The binder covers a mostly helical surface on a 4Fe-4S Wbl-type domain-containing protein from Corynebacterium. One target helix offers a tryptophan among polar side chains, with an acidic loop just before it. A second helical stretch offers glutamates, a hydrophobic patch and an arginine.

Target sequence: MKANSTTPAPAHTWITDAACIEDDPRDYDVDAPFLRALSEKQLDSTYAWQRITNLKCTACPVAHLCAVDALHHKDIEVFRGGLPMFSRHSRGPSLRRIIEPLLHRVAAGESVEELQTIAFGALLRYVSK

Starting sequence of the 63-residue minibinder: LTFKGHMENVAYIARNYPGEDFERQVRFAKLFIRKVGPEFLSPEEVEAILAALDEIEEERRRQ

Predicted starting complex, target first:
């Protein structure tokens, strides 16, 4: 499996099944308001909550393949498999160390909703130090 | 991460989501509050949020 929603030839079959295929890709950005909510320990605020729960990844039939692709591609600043892939700047590496093991579990087929809950609990614990 | 923030989120869900989106939002909010909420909120606060989620579900059923 090649990394890339735009992987070279034959990745197209799973991509066309993605729940997000017709959405604006920017709806899946780990954007400045989300990062601010995290910095302010407010991931359960209305904005951050809506950012997470409006993603179609929770019901996506190929969320596990999306996670595999994201791990290979080493995406940044985007939600993949329902989880936020942070940048490599500032606190990003520490946040990625929290997320990547959980993204591997999405890749193995575990529930996106449950892993999102675990991930956001872990992120809240991290920022509460 | 505050009781006030979660209660505002409950109100937002009630006002802004129809149909299956409403049900998904309530389901995830309950999952999150049950699993993560006790780490940050008192038992009384957790129960109040869950009760508020139940209340908006009941109100939606009456419509």
């Amino acid at each position: 499996m090649k990394a890339n929603s735009t992987t070279p030839a034959p990745a197209h079959t799973w991509i066309t099944d993605a729940a997000c295929i017709e959405d604006d890709p920017r709806d899946y950005d780990v954007d400045a308001p989300f990062l601010r909510a995290l910095s302010e320990k407010q991931l359960d605020s209305t904005y951050a909550w809506q950012r997470i729960t409006n993603l179609k990844c929770t019901a996506c039939p190929v969320a596990h393949l999306c996670a595999v692709d994201a791990l290979h591609h080493k995406d940044i600043e985007v939600f993949r498999g329902g989880l936020p892939m942070f940048s490599r700047h500032s606190r990003g590496p520490s946040l990625r160390r929290i997320i990547e093991p959980l993204l591997h579990r999405v890749a193995a087929g575990e529930s996106v909703e449950e892993l999102q809950t675990i991930a956001f609990g872990a992120l809240l614990r991290y920022v509460s130090k | 991460l505050t009781f006030k923030g979660h209660m505002e989120n409950v109100a937002y869900i009630a006002r802004n989501y129809p149909g299956e989106d409403f049900e998904r939002q309530v389901r995830f909010a309950k999952l999150f509050i049950r699993k993560v909420g006790p780490e940050f909120l008192s038992p009384e606060e957790v129960e109040a949020i869950l009760a508020a989620l139940d209340e908006i579900e009941e109100e939606r059923r009456r419509q």

All structures and binding outcomes here are computational estimates, and none has been measured. Each variant is made from the current lead and compared with it.

## Variant 1

Ile13Leu changes binder helix 1 and Phe28Tyr helix 2. The starting design has no reliable placement on the target, so the old contacts are unknown. The pair is predicted to make binding weaker. The variant cannot be placed reliably either, leaving the loss unexplained.

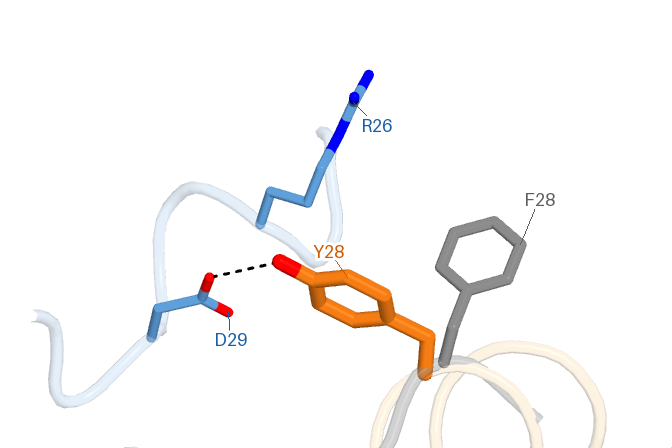
Phe28Tyr with target Arg26 and Asp29, the old binder laid onto the new pose (old side chain gray, new orange, target residues blue). Only one of the repeated predictions is pictured each time, with dashes for its possible hydrogen bonds; the text counts only contacts that most of the models share.

## Variant 2

His6Arg in helix 1 and Leu31Tyr in helix 2 also replace residues without known partners. They seem to hurt predicted binding. The placement stays too uncertain to suggest why, and the starting design remains the current lead.

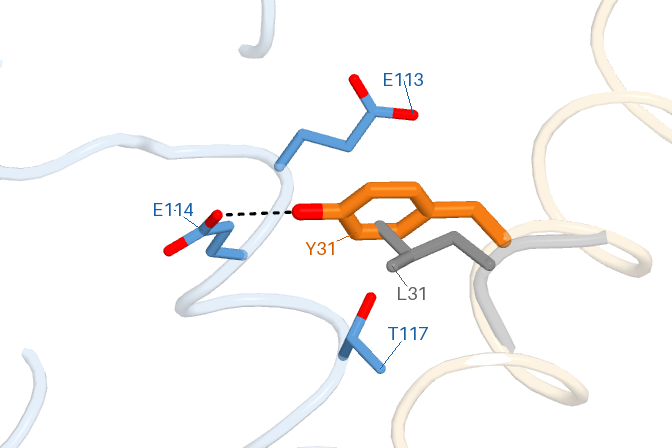
Leu31Tyr with target Glu113, Glu114 and Thr117.

## Variant 3

His6Ala and Leu31Arg revisit those positions, joined by Lys35Glu in helix 2. This variant probably binds better, according to the model, and becomes the current lead. A definite pose emerges: Arg31 rests against target Glu114 and Thr117, Glu35 meets target Thr117, and Ala6 grazes target Asp44. Arginine may suit its acidic surroundings, but no substitution can be credited alone.

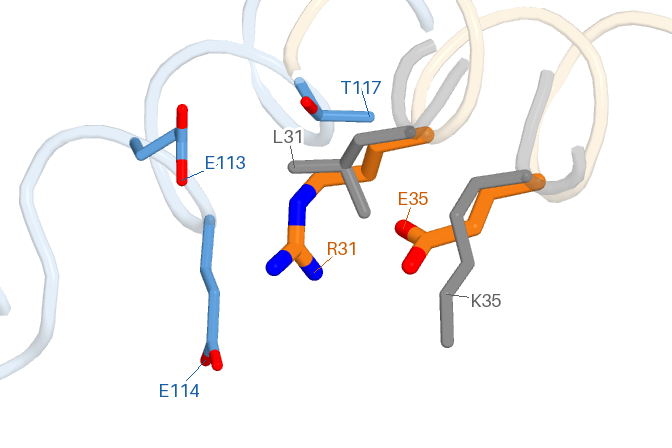
Leu31Arg and Lys35Glu with target Glu113, Glu114 and Thr117.

## Variant 4

Phe28Tyr, Val36Arg and Phe40Leu all lie in helix 2. Phe28 contacts target Trp49, Ile52, Thr53 and Gln116; Val36 covers target Gly121; and Phe40 meets target Leu124 and Arg125. The substitutions make predicted binding far weaker, and the pose becomes uncertain again. One possibility is that a long, charged arginine cannot fit where valine approaches the target's glycine.

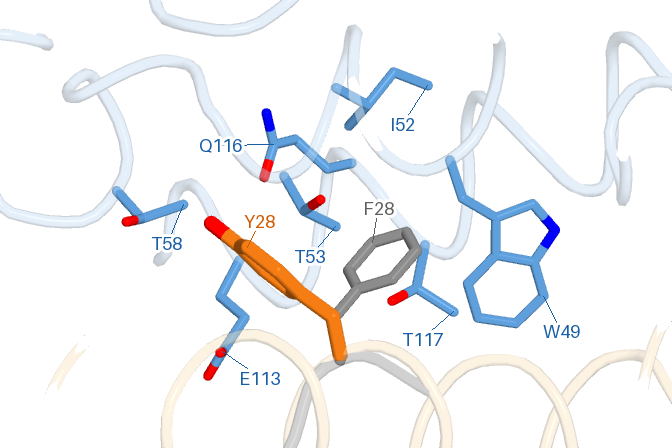
Phe28Tyr laid onto the earlier design's pose, with target Trp49, Ile52, Thr53 and Gln116.

## Variant 5

Phe28Val and Phe32Met remove neighboring rings from helix 2. Both rings touch target Trp49, and Phe32 also reaches target Thr117, Phe120 and Leu124. The pair seems to help predicted binding and is carried forward. Val28 sits against target Thr53 and Glu113, Met32 spans target Trp49, Thr53, Thr117 and Phe120, and Arg31 gains a salt bridge to target Glu113. Less bulk may let the helix settle more comfortably.

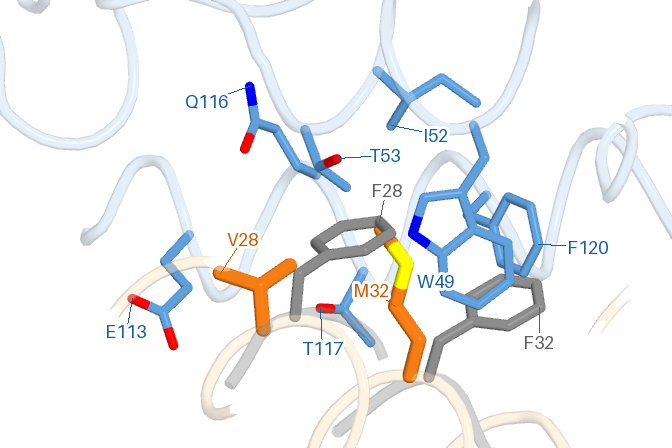
Phe32Met and Phe28Val with target Trp49, Thr53, Glu113, Thr117 and Phe120.

## Variant 6

Asn9Tyr in helix 1 accompanies Ala51Ser in helix 3. Asn9 touches target Thr46 and Trp49 and hydrogen-bonds to the backbone of target Asp44; Ala51 has no lasting contact. The variant is expected to bind far better and becomes the current lead. Tyr9 lies across target Thr46, Trp49 and Gln50 and hydrogen-bonds to the tryptophan. Its broad ring is the likelier contributor, since Ser51 stays out of contact, though neither is tested alone.

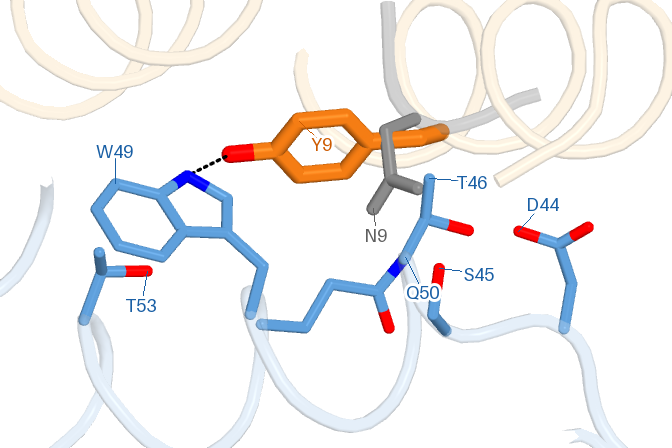
Asn9Tyr with target Asp44, Thr46, Trp49 and Gln50.

## Variant 7

Ala6Ser replaces a residue that brushes target Thr46, and Arg31Leu one that rests on target Glu114 and Thr117. Together they leave predicted binding about the same and are not kept. Ser6 skims target Asp44 and Thr46, while Leu31 meets target Glu113 and Thr117. A positive charge at binder position 31 appears dispensable here.

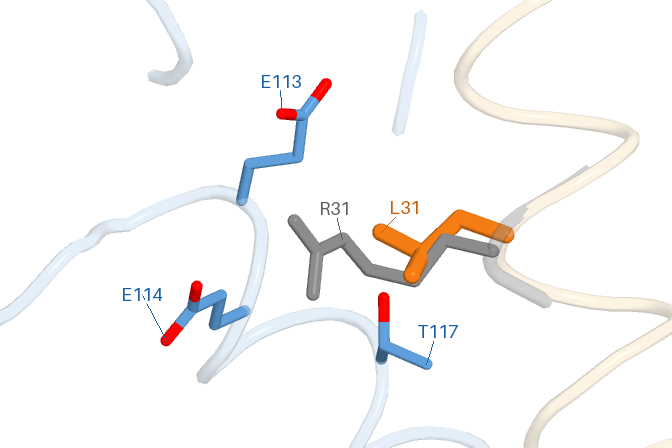
Arg31Leu with target Glu113, Glu114 and Thr117.

## Variant 8

Tyr9Gln replaces the ring beside target Trp49, and Glu39Tyr the helix 2 residue salt-bridged to target Arg125. They seem to hurt predicted binding greatly. Gln9 hydrogen-bonds to target Gln50 but leaves target Thr46, and Tyr39 merely leans on the arginine. Reduced packing and lost charge pairing could both contribute.

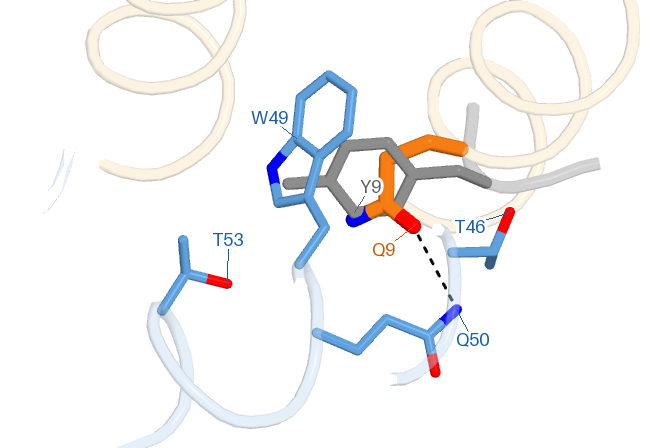
Tyr9Gln with target Thr46, Trp49 and Gln50.

## Variant 9

Ala29Tyr, Val36Asn and Glu39Gln run along helix 2. Ala29 grazes target Trp49, Val36 contacts target Phe120 and Gly121, and Glu39 pairs with target Arg125. In the model, this variant probably binds worse. Tyr29 packs against the tryptophan, Asn36 hydrogen-bonds to the backbone of target Thr117, and Gln39 hydrogen-bonds to the arginine. These gains may not repay the loss of a hydrophobic contact and a salt bridge.

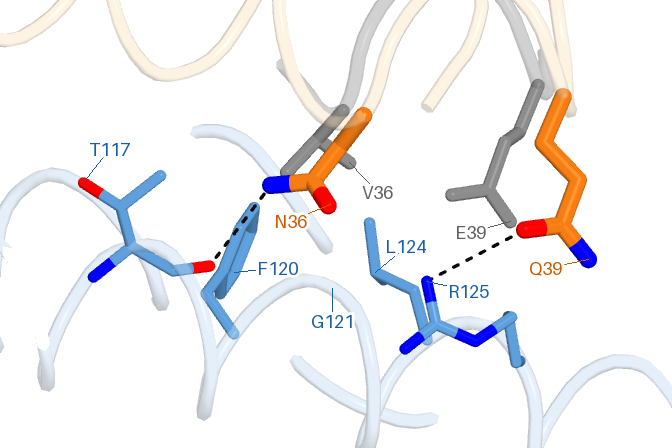
Val36Asn and Glu39Gln with target Thr117, Phe120, Gly121 and Arg125.

## Variant 10

Tyr12Asn, Tyr17Gln and Arg31Gln introduce amides. Tyr12 in helix 1 touches target Gln50, Tyr17 in the following loop hydrogen-bonds to target Asn54, and Arg31 meets target Glu114 and Thr117. The substitutions make computed binding much weaker. Gln31 hydrogen-bonds to target Thr117, but Asn12 scarcely reaches its partner and Gln17 disengages. Because binder position 31 tolerates leucine, the missing tyrosines are the stronger suspects.

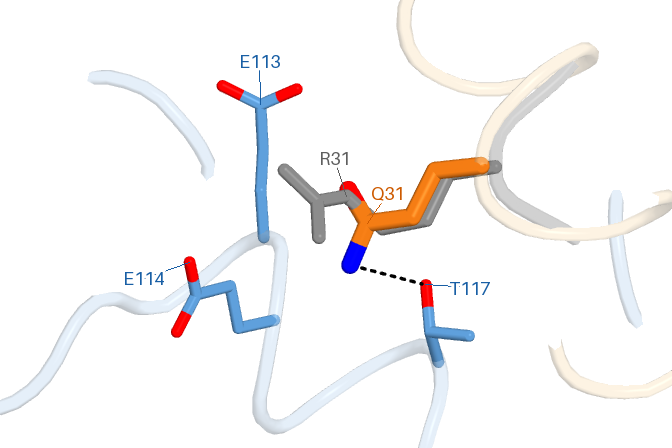
Arg31Gln with target Glu113, Glu114 and Thr117.

## Variant 11

Tyr17Phe removes the hydroxyl beside target Asn54, and Arg24Lys changes a helix 2 residue hydrogen-bonded to the backbone of target Thr53. The pair seems to hurt modelled binding badly. Lys24 keeps that bond, but Phe17 only brushes the asparagine, and binder Gln25 loses its hydrogen bonding to target Thr53. The hydroxyl may help hold this polar edge together.

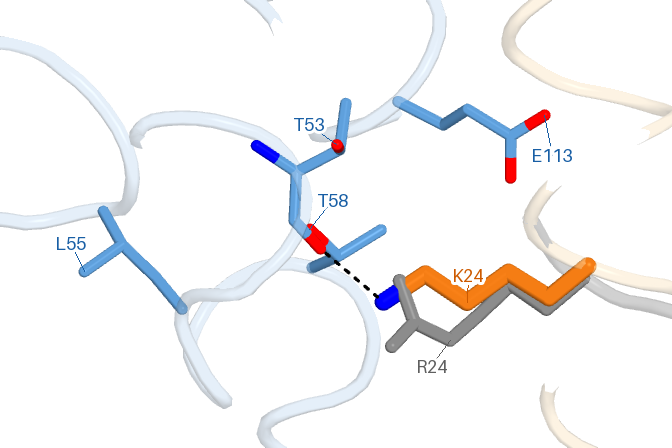
Arg24Lys with target Thr53 and Thr58.

## Variant 12

Gly5Asp in helix 1 joins Tyr9Gln and Glu39Lys. The Gly5 backbone hydrogen-bonds to target Thr46, while Tyr9 and Glu39 engage target Trp49 and Arg125, respectively. The variant is predicted to bind far worse. No dependable pose remains to explain this, although lysine facing arginine would plausibly turn attraction into repulsion.

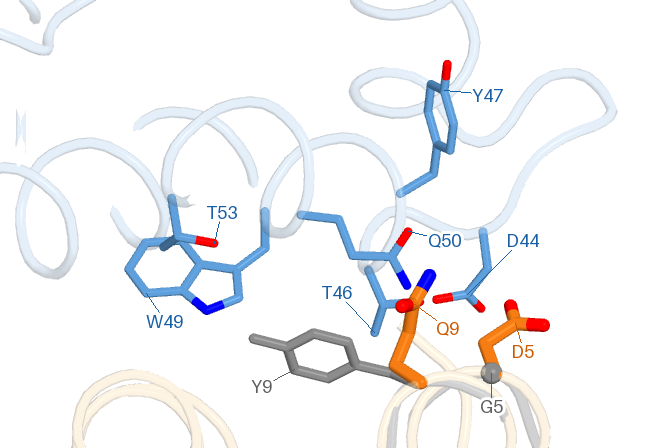
Tyr9Gln and Gly5Asp laid onto the earlier design's pose, with target Asp44, Thr46, Trp49 and Gln50.

## Variant 13

Arg24Tyr replaces the arginine bonded to the backbone of target Thr53, and Met32Val shortens the side chain against target Trp49 and Phe120. They make predicted binding far weaker. Tyr24 hydrogen-bonds to target Thr58 and Gln116, and Val32 keeps methionine's partners, but Tyr9 loses its hydrogen bond to target Trp49 and its packing against target Gln50. The new contacts may come at the cost of shifting helix 1.

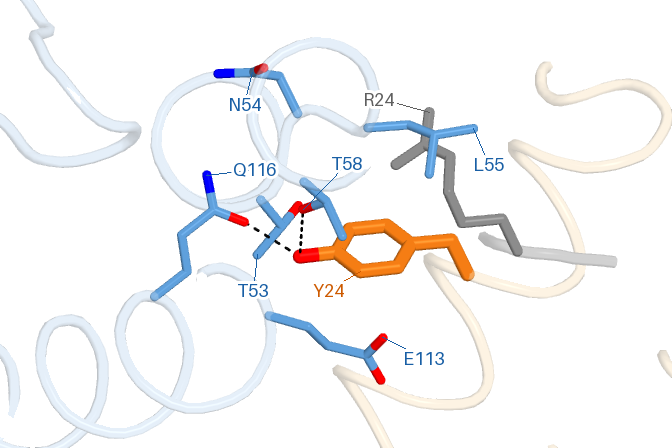
Arg24Tyr with target Thr53, Leu55, Thr58, Glu113 and Gln116.

## Variant 14

Tyr9Asn and Met32Phe restore starting residues at positions that both touch target Trp49. The reversal seems to hurt predicted binding severely. Phe32 additionally reaches target Leu124, while Asn9 hydrogen-bonds to target Gln50 but leaves the tryptophan. This fits a preference for tyrosine at binder position 9, though phenylalanine's bulk may also matter.

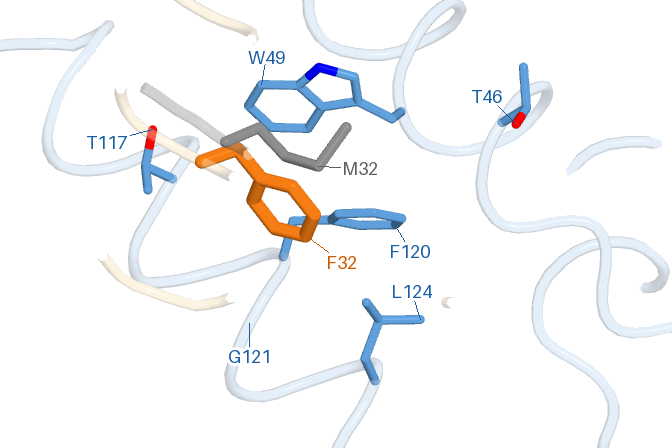
Met32Phe with target Trp49, Phe120 and Leu124.

## Variant 15

Thr2Asn alters an N-terminal loop residue hydrogen-bonded to target Asp44, and Arg27His a helix 2 residue salt-bridged to target Glu113. By prediction, the variant probably binds much worse. Asn2 contacts target Gln42 instead, and His27 offers the glutamate only a hydrogen bond. Shorter and usually neutral, histidine is likely a poorer partner, but either change could be responsible.

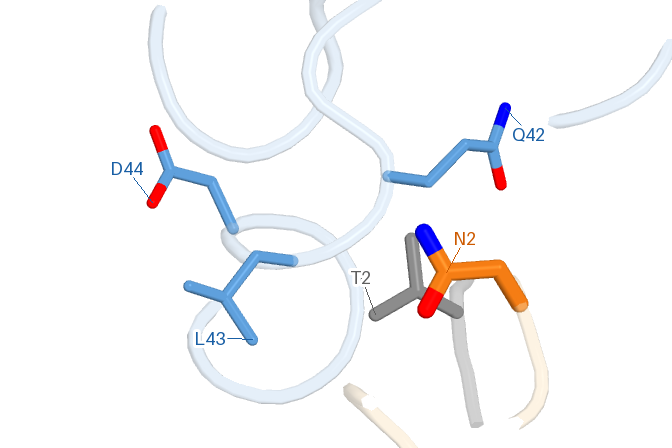
Thr2Asn with target Gln42, Leu43 and Asp44.

## Variant 16

Tyr9Ser replaces the ring spanning target Thr46, Trp49 and Gln50, while Arg31Leu again changes the residue against target Glu114 and Thr117. They make computed binding far weaker. Ser9 touches only the tryptophan, and Leu31 sits as in variant 7. Since that variant is roughly neutral, this is the clearest evidence that Tyr9 matters, probably through its reach.

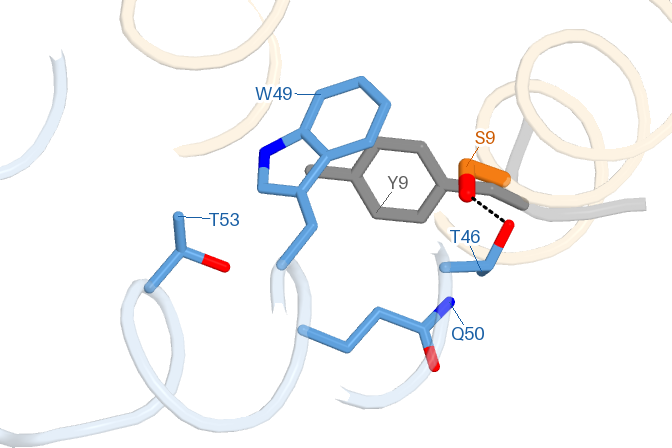
Tyr9Ser with target Thr46, Trp49 and Gln50.

## Variant 17

Gly5Trp adds a side chain where the binder backbone bonds to target Thr46, and Val28Ile enlarges the residue against target Thr53 and Glu113. The variant is expected to bind far worse. Trp5 only skims the surface, its backbone bond is gone, and Ile28 trades target Thr53 for target Trp49. Added bulk at either position may prevent a close approach.

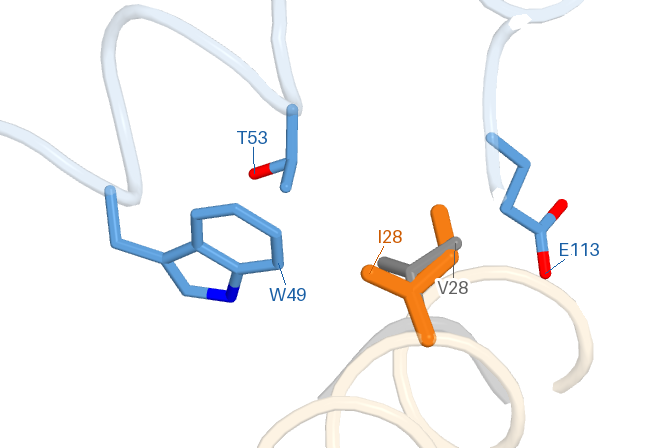
Val28Ile with target Trp49, Thr53 and Glu113.

## Variant 18

Ala29Phe enlarges a residue that grazes target Trp49, and Glu35Leu replaces one resting on target Thr117. The pair is predicted to make binding stronger and is kept. Phe29 packs against target Thr46 and Trp49, whereas Leu35 hardly touches the target. Tyr12 gains a hydrogen bond to target Gln50 as Tyr9 loses its bond to target Trp49. The new ring plausibly fills spare room, in which case the accompanying substitutions may explain why Ala29Tyr fares worse in variant 9.

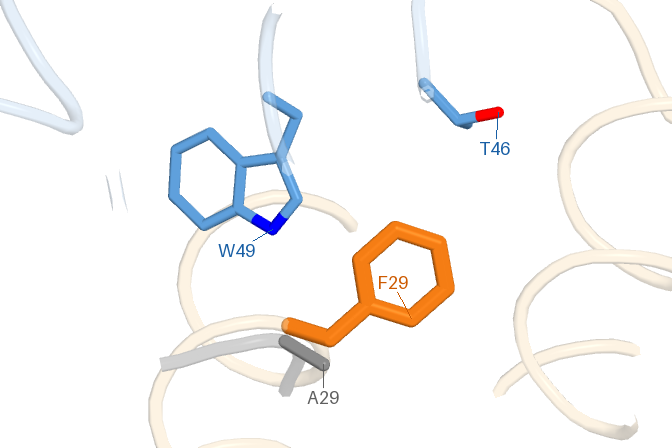
Ala29Phe with target Thr46 and Trp49.

## What the target favors

Variant 18 is the best design overall and is predicted to bind far better than the start. It carries His6Ala, Asn9Tyr, Phe28Val, Ala29Phe, Leu31Arg, Phe32Met, Lys35Leu and Ala51Ser.

Final sequence: LTFKGAMEYVAYIARNYPGEDFERQVRVFKRMIRLVGPEFLSPEEVEAILSALDEIEEERRRQ

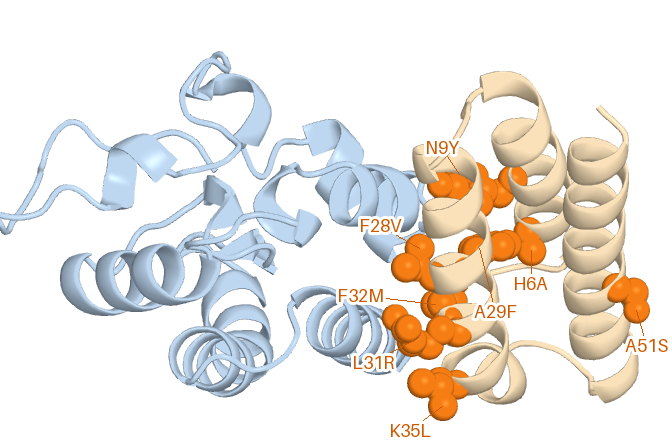
The whole final complex, with the target pale blue, the binder pale orange and side chains that differ from the start as orange spheres.

The predictions favor a binder that surrounds target Trp49 with aromatic rings at positions 9 and 29, a compact valine at 28 and a flexible methionine at 32. Binder Val36 and Phe40 extend this hydrophobic face over target Gly121 and Leu124.

Around that core, they favor matched polar partners: binder Arg27 for target Glu113, binder Glu39 for target Arg125, and binder Thr2 for target Asp44. Binder Tyr12, Tyr17, Arg24 and Gln25 supply hydrogen bonds along target Gln50, Thr53 and Asn54. Binder position 31 appears more permissive, accepting arginine or leucine.

The predictions discourage shrinking the binder's interface tyrosines, giving up the charges at 27 and 39, placing polar residues at 36, or adding bulk at 5 and 28. Because every variant combines substitutions, these preferences remain inferences, with Tyr9 the best supported.